Designing a minibinder against a predicted acetyltransferase from Actinomycetes

The surface this binder covers on its target, a predicted acetyltransferase from Actinomycetes, is made of a short helical stretch, several loops and a few strand residues. It mixes aromatic side chains with acidic ones, so it offers both hydrophobic packing and partners for hydrogen bonds and salt bridges.

The target sequence is: MIALVLPAHDRRDSWLESVREFAGATLHGYATFGFEADALADSATFDRWLAREVAQRTEGQDGFVPATVFWIVDDAAPERVLGSIHLRHELNDWLLADGGHVGYGIRPSARGRGVATAALALVIDEARVMGIDRLLLICDADNPASRATIVAAGGELEDVRGAYERYWIRLT

The starting design is a helical minibinder of 70 residues: MTLEERLREVVERFIEPKYVDHVIFLIEIFKKQKPSNEFIADFVKYKAKKYGVSSKDAKKLKEEVLEVLN

Structure prediction before any mutation:
Amino acid sequence: MIALVLPAHDRRDSWLESVREFAGATLHGYATFGFEADALADSATFDRWLAREVAQRTEGQDGFVPATVFWIVDDAAPERVLGSIHLRHELNDWLLADGGHVGYGIRPSARGRGVATAALALVIDEARVMGIDRLLLICDADNPASRATIVAAGGELEDVRGAYERYWIRLT
Amino acid sequence: MTLEERLREVVERFIEPKYVDHVIFLIEIFKKQKPSNEFIADFVKYKAKKYGVSSKDAKKLKEEVLEVLN
């Protein structure tokens, strides 16, 4: 079964392998803003990233809000990181316009297995526990896979802004 | 020339037209929140890479945006 875990050293090497699989493509949902992907292999750099993400669970800074990044695993092989999903606990103006509550990315070798859909359902459960009553998800209009994942989770289109479609998922 | 016009002239050289207005809008949002100019420039680099701009060109875009902001 798919599960969410918090980032930690015990899965660092598998997570770095997942980062390399993207081969420079955008790391949606990895929460690596401000870090070069290839620099994260350095132990001190990874420690700084991890410390920042731990702190962000309770405090936003520099235009960001409180947020939690999760690593996605399969219980059958829980040491292997399949991807990452990032839950913002609230929205500010830029998140309302661009980022939404949730971003996610699945490593190429784990795609096409329903991983993103399962991870989104789990993050919805986390959001309910946090008392969030609805989630904003935003996808590119030309991304049918992301749209299908959002709609399957109960997303209802609010509007289209340029190249972006904005959906709300009601949690209550 | 206004700050917005200078930023738009830079961003237009790197980012596809359909995203330019959105990027300018995001810069305006962050200016109101008062994060550092380095943060704003880093965020523009991040968005450029999401829009398919090469790492080399995204770094150049960051540098030029930062010059305009400073």

None of these binders has been made or assayed, so all structures and effects on binding are computed predictions.

The binder faces the target mainly with helices 2 and 3. Helix 2 lies along the target's helical residues D93, W94, A97 and D98, while helix 3 covers target loop residues including T26, H28, F33 and E36. Each mutant is built on the running best and compared with it, beginning with the starting design. Substitutions are always in the binder.

1. H22→F decreases predicted affinity sharply. Binder H22, in helix 2, hydrogen bonds to target D98 and rests against both that residue and target Y164. Phenylalanine keeps a flat ring but has no nitrogen to donate a hydrogen bond, and the mutant cannot be placed on the target with confidence. A likely reason is that a larger, nonpolar ring now faces a carboxylate that has lost a partner. The binder keeps H22.

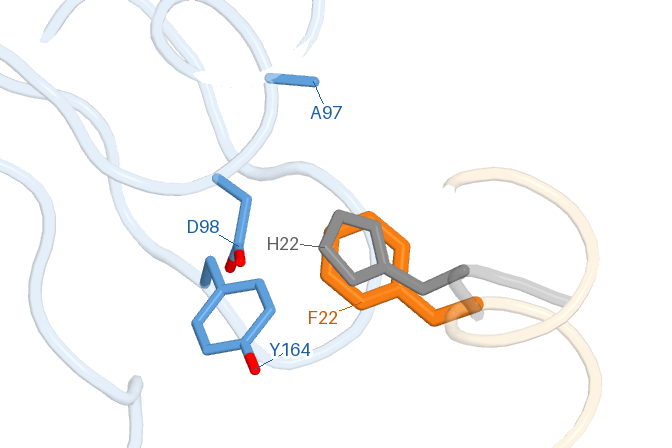
H22→F is shown near target A97, D98 and Y164, with the old side chain in gray, the new one in orange and the target's residues in blue. The close-ups each come from a single predicted structure, whose polar contacts are dashed; the description keeps to bonds found in a majority of the models.

2. With F39→R, predicted affinity decreases by a large margin. Binder F39, in helix 3, sits against target F33, D62 and F64, a mostly aromatic patch. Arginine might seem a reasonable partner for the aspartate, but no reliable bound arrangement emerges. Burying a charge between phenyl rings probably costs more than a salt bridge could repay, and the substitution is dropped.

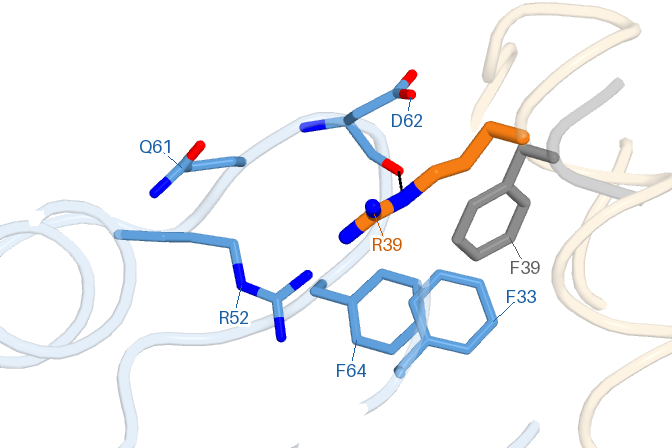
F39→R is shown with target F33, R52, Q61, D62 and F64.

3. K45→L leaves predicted affinity about the same. Binder K45, in helix 3, forms a salt bridge with target E36, whereas the leucine makes no lasting contact. The bridge therefore seems to contribute little, as is common when water can solvate the separate charges nearly as well. With nothing gained, the starting design remains the running best.

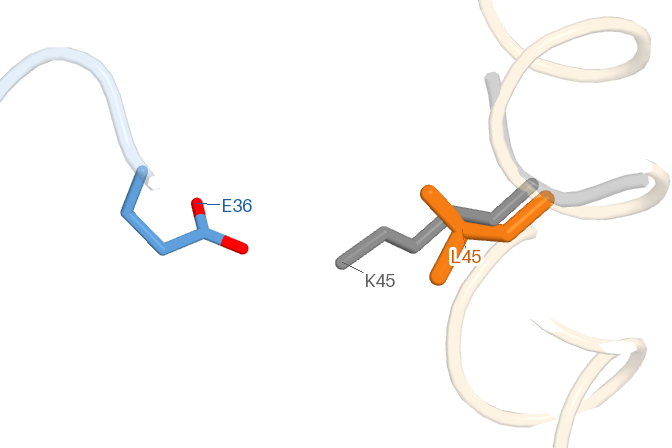
K45→L is shown beside target E36.

4. F39→H brings a large decrease in predicted affinity. Histidine preserves a ring where the binder meets target F33, D62 and F64, yet the modelled binding mode becomes uncertain. Taken with the arginine mutant, this suggests that the patch needs the size and hydrophobicity of phenylalanine, and that a smaller, polar ring cannot stand in for it. Binder F39 stays.

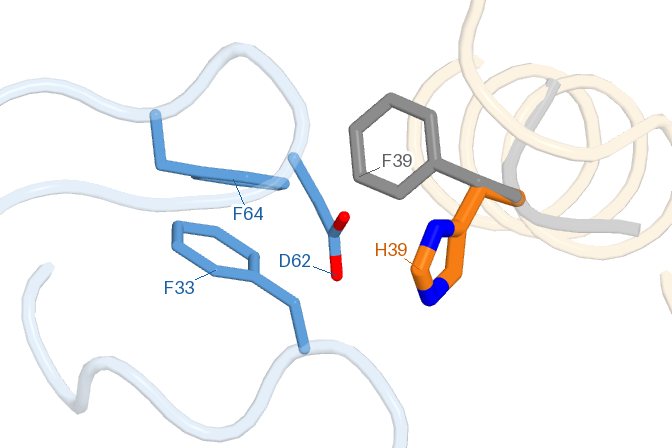
F39→H is shown with target F33, D62 and F64.

5. Predicted affinity decreases with H22→V. Valine is short and branched, unable to reproduce the hydrogen bond to target D98 or offer a ring to target Y164, and the mutant has no dependable placement. Both replacements at this position remove the polar group, which points to that group as important. The loss is milder than with phenylalanine, perhaps because valine crowds the aspartate less. The histidine is retained.

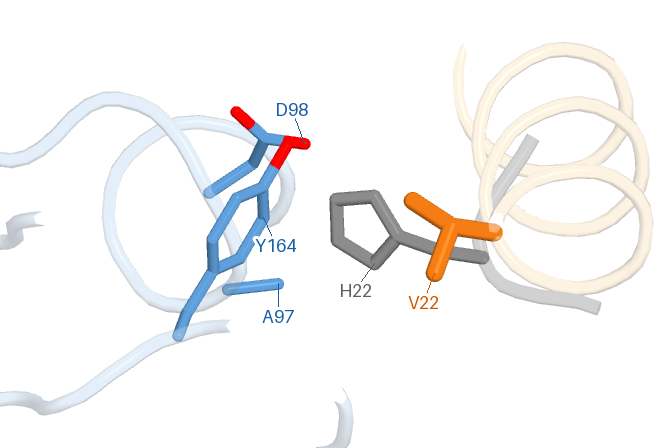
H22→V is shown with target A97, D98 and Y164.

6. K47→N decreases predicted affinity steeply. Binder K47 reaches from helix 3 to form a salt bridge with target D98, the same aspartate that binder H22 engages. Asparagine is neutral and shorter, and the complex is no longer predicted with confidence. The contrast with binder K45 is useful: salt bridges differ in value, and this one appears to help anchor the interface. The lysine stays.

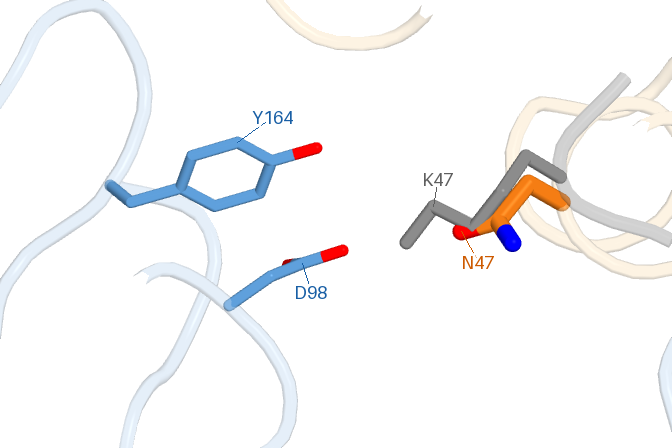
K47→N is shown with target D98 and Y164.

7. For F43→M/K45→Y, predicted affinity decreases. Both positions are in helix 3, where binder F43 lies against target F33 and W94 and binder K45 pairs with target E36. The mutant's position on the target is too uncertain to read new contacts from. Since leucine is tolerated at position 45, the lost ring at 43 is the more plausible cause, but a bulky tyrosine could do harm of its own. Neither substitution is kept.

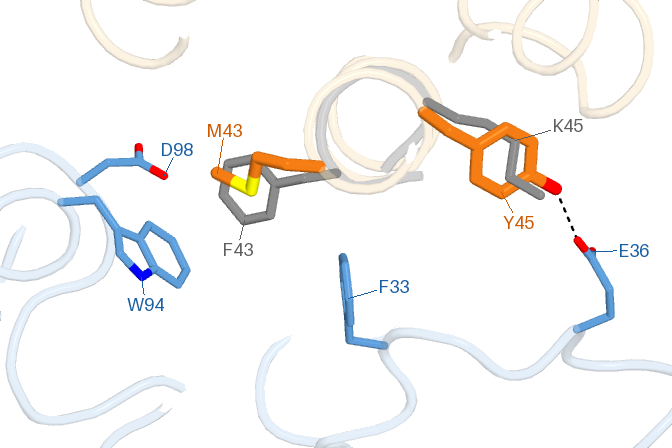
F43→M/K45→Y is shown with target F33, E36, W94 and D98.

8. With P35→A/K50→H, predicted affinity increases. Binder P35, in the loop between helices 2 and 3, touches target D62, and alanine gives up that contact. In helix 3, histidine lies against target T26 and H28 just as the lysine does. The new contacts appear elsewhere: binder K18 forms a salt bridge with target D142, and binder Y19 hydrogen bonds to target D140 and leans on target Y164. The binder may be settling a little differently, though the gain cannot be assigned to either substitution alone. Both are carried forward in the new running best.

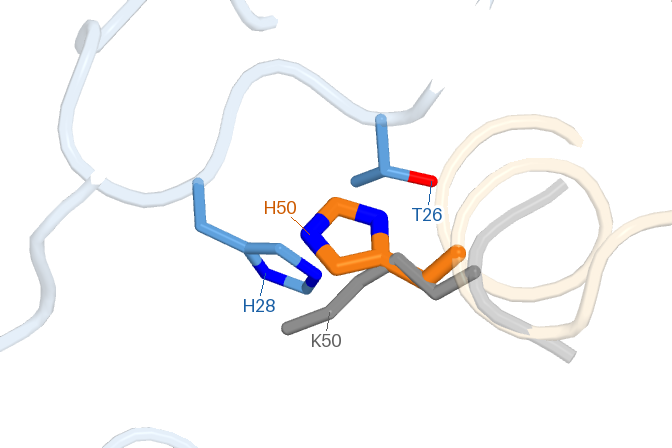
K50→H is shown with target T26 and H28.

9. I29→L/K59→R decreases predicted affinity. Binder I29, in helix 2, contacts target D93 and W94, and leucine meets the same residues. Position 59, in helix 4, has no persistent contact with the target as either lysine or arginine. The contacts do not explain the loss, although moving a side chain's branch point can alter how closely it fits. The pair is discarded.

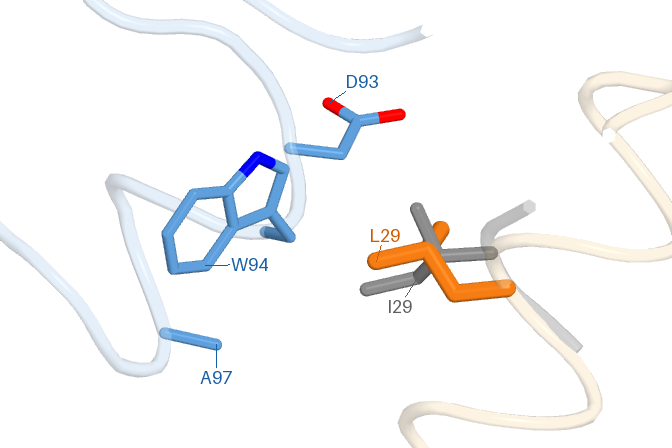
I29→L is shown with target D93, W94 and A97.

10. Predicted affinity decreases with K47→R/K49→F, both in helix 3. Arginine keeps the salt bridge to target D98 but loses the close packing that the lysine has with it in the running best. Phenylalanine at 49 trades a backbone hydrogen bond to target T26 and a salt bridge with target E36 for contact with target G24. Further away, binder Q33 gains contact with target N92 and hydrogen bonds to the backbone of target D93 and W94, while binder K18 loses target D142 and binder Y19 loses target D140 and A163. This looks like a shift of the binder that costs more than it returns. Either substitution could be responsible, and neither is kept.

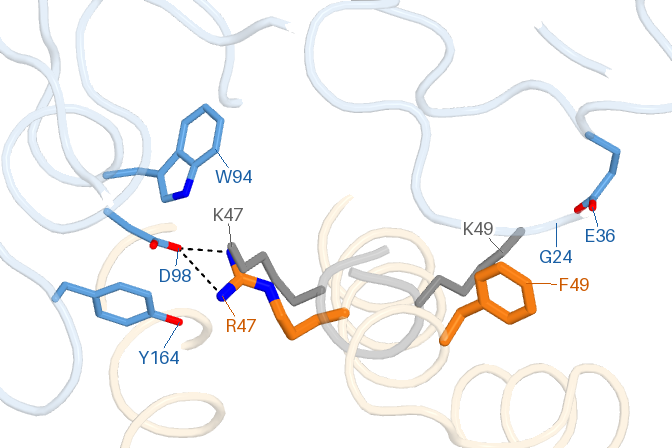
K47→R/K49→F is shown with target G24, E36, W94, D98 and Y164.

11. K59→R on its own leaves predicted affinity essentially unchanged. Neither side chain engages the target steadily from helix 4, and the substitution is not carried forward. It does suggest that I29→L causes the loss in mutant 9, perhaps because the beta-branched isoleucine fits against target D93 and W94 better than its isomer.

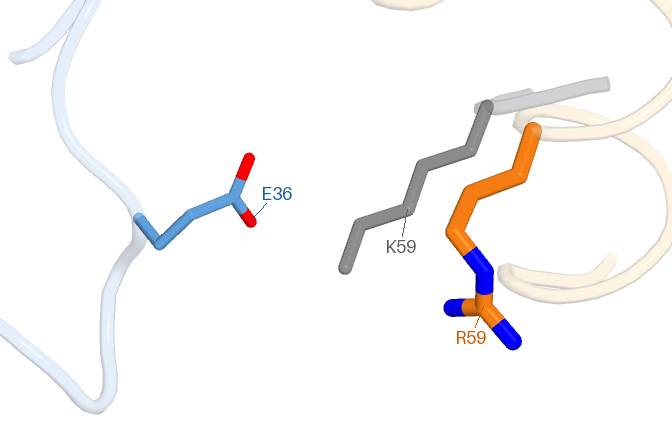
K59→R is shown with target E36.

12. F30→L/D42→H gives a decrease in predicted affinity. Leucine in helix 2 still touches target W94, and histidine in helix 3 still touches target F33, as the original residues do. Around them, binder Y46 gains contact with target T26 and binder H50 gains a hydrogen bond to target D140. Meanwhile binder Y19 loses its hold on target D140 and Y164, and binder L26 parts from target W94. Poorer packing around the tryptophan is one possible cause, but the substitutions are not tested separately. The running best stands.

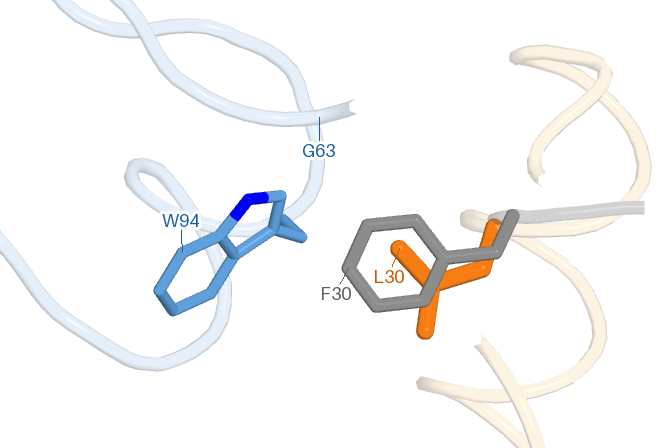
F30→L is shown with target G63 and W94.

13. With S55→R, predicted affinity holds about level. The serine in helix 4 has no regular partner on the target, while the longer arginine reaches target D38 and forms a salt bridge. As at binder position 45, an ion pair at the rim seems to be worth little, possibly because ordering and desolvating a flexible side chain offsets the attraction. The serine stays.

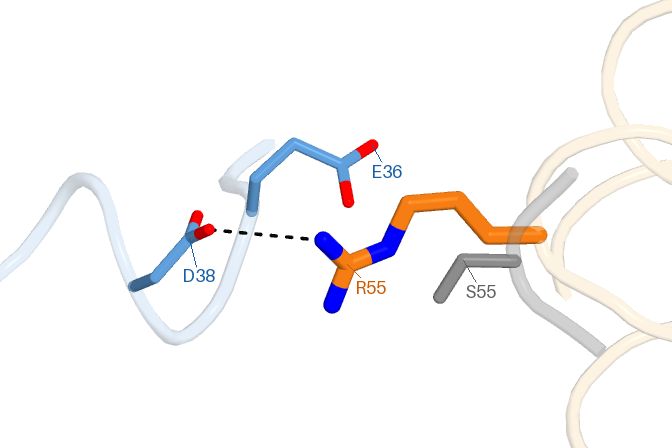
S55→R is shown with target E36 and D38.

14. L26→Y/F39→Y decreases predicted affinity greatly. In the running best, binder L26 in helix 2 nestles against target W94 and D98, and binder F39 against target F33 and F64. No trustworthy complex is predicted for the mutant. Tyrosine adds considerable bulk at 26 and a polar hydroxyl at 39, and either might disrupt closely fitted packing. Both substitutions are dropped.

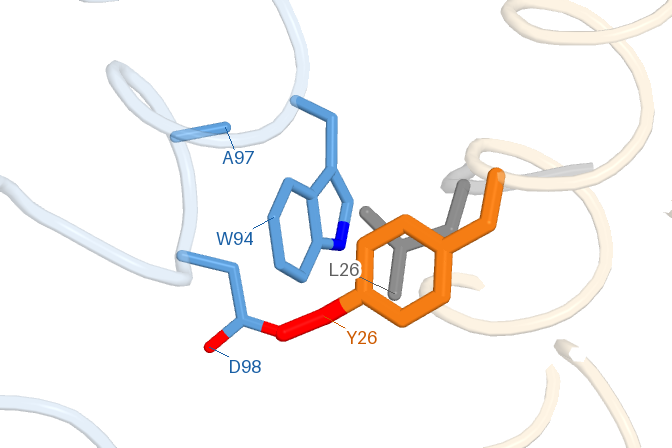
L26→Y is shown with target W94, A97 and D98.

15. Q33→M increases predicted affinity. Binder Q33, in helix 2, only grazes target G63, N92 and D93, whereas methionine settles against target G63 and N92. A flexible, nonpolar side chain probably fills this spot without the cost of stripping water from an amide. The methionine joins A35 and H50 in the running best.

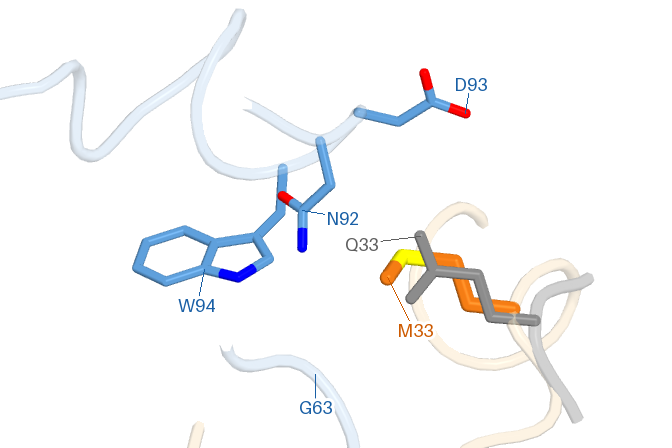
Q33→M is shown with target G63, N92, D93 and W94.

16. Predicted affinity increases with H50→Q. Binder H50 lies against target T26 and H28, with a backbone hydrogen bond to the former and a hydrogen bond to the latter. Glutamine keeps the packing but shows neither bond, so the contacts do not account for the gain. Its flexible, neutral side chain may simply fit this loop with less strain. The substitution is carried forward.

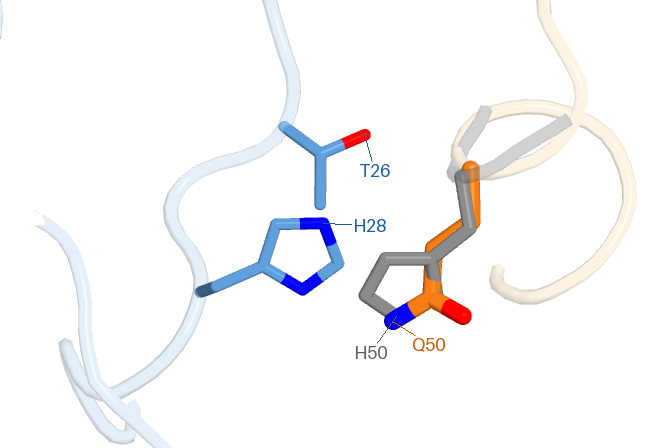
H50→Q is shown with target T26 and H28.

The best design overall differs from the start by Q33→M/P35→A/K50→Q. Its predicted affinity is far higher than that of the starting design, and its interface is modelled with confidence.

Its sequence is: MTLEERLREVVERFIEPKYVDHVIFLIEIFKKMKASNEFIADFVKYKAKQYGVSSKDAKKLKEEVLEVLN

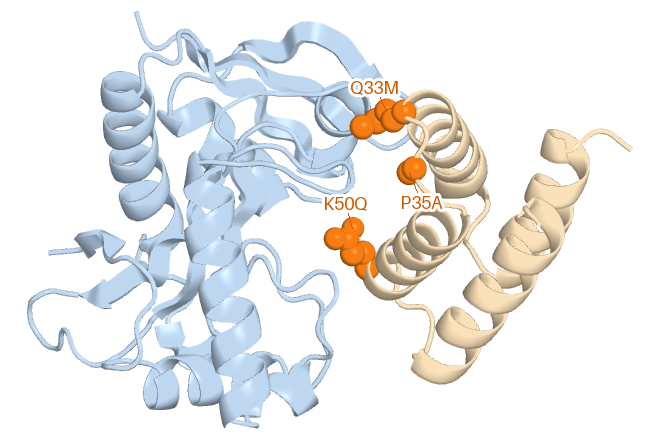
The whole final complex is shown with the target in pale blue, the binder in pale orange and the side chains that differ from the start as orange spheres.

For this target, the predictions favor a binder that satisfies target D98 with both a hydrogen-bonding histidine at position 22 and a lysine at 47. They also favor phenylalanine at binder position 39, against target F33 and F64. Around target W94 and F33, the preferred binder residues are L26, I29, F30 and F43, although the evidence for these comes from paired substitutions and is less direct.

Toward the edges, the predictions favor methionine at binder position 33, against target G63 and N92, and glutamine at 50, against target T26 and H28. Alanine at 35 is part of the improved design, with its own contribution unknown. The contacts of binder K18 with target D142 and binder Y19 with target D140 look worth preserving, since they appear alongside a predicted gain and one or both vanish in mutants that fare worse.

The changes to avoid, by these predictions, are a nonpolar residue at binder position 22, a short neutral one at 47, and a charged or polar one at 39. Even conservative swaps beside target W94 call for caution. Peripheral salt bridges, such as those from binder positions 45 and 55, can be removed or added with little change in predicted affinity.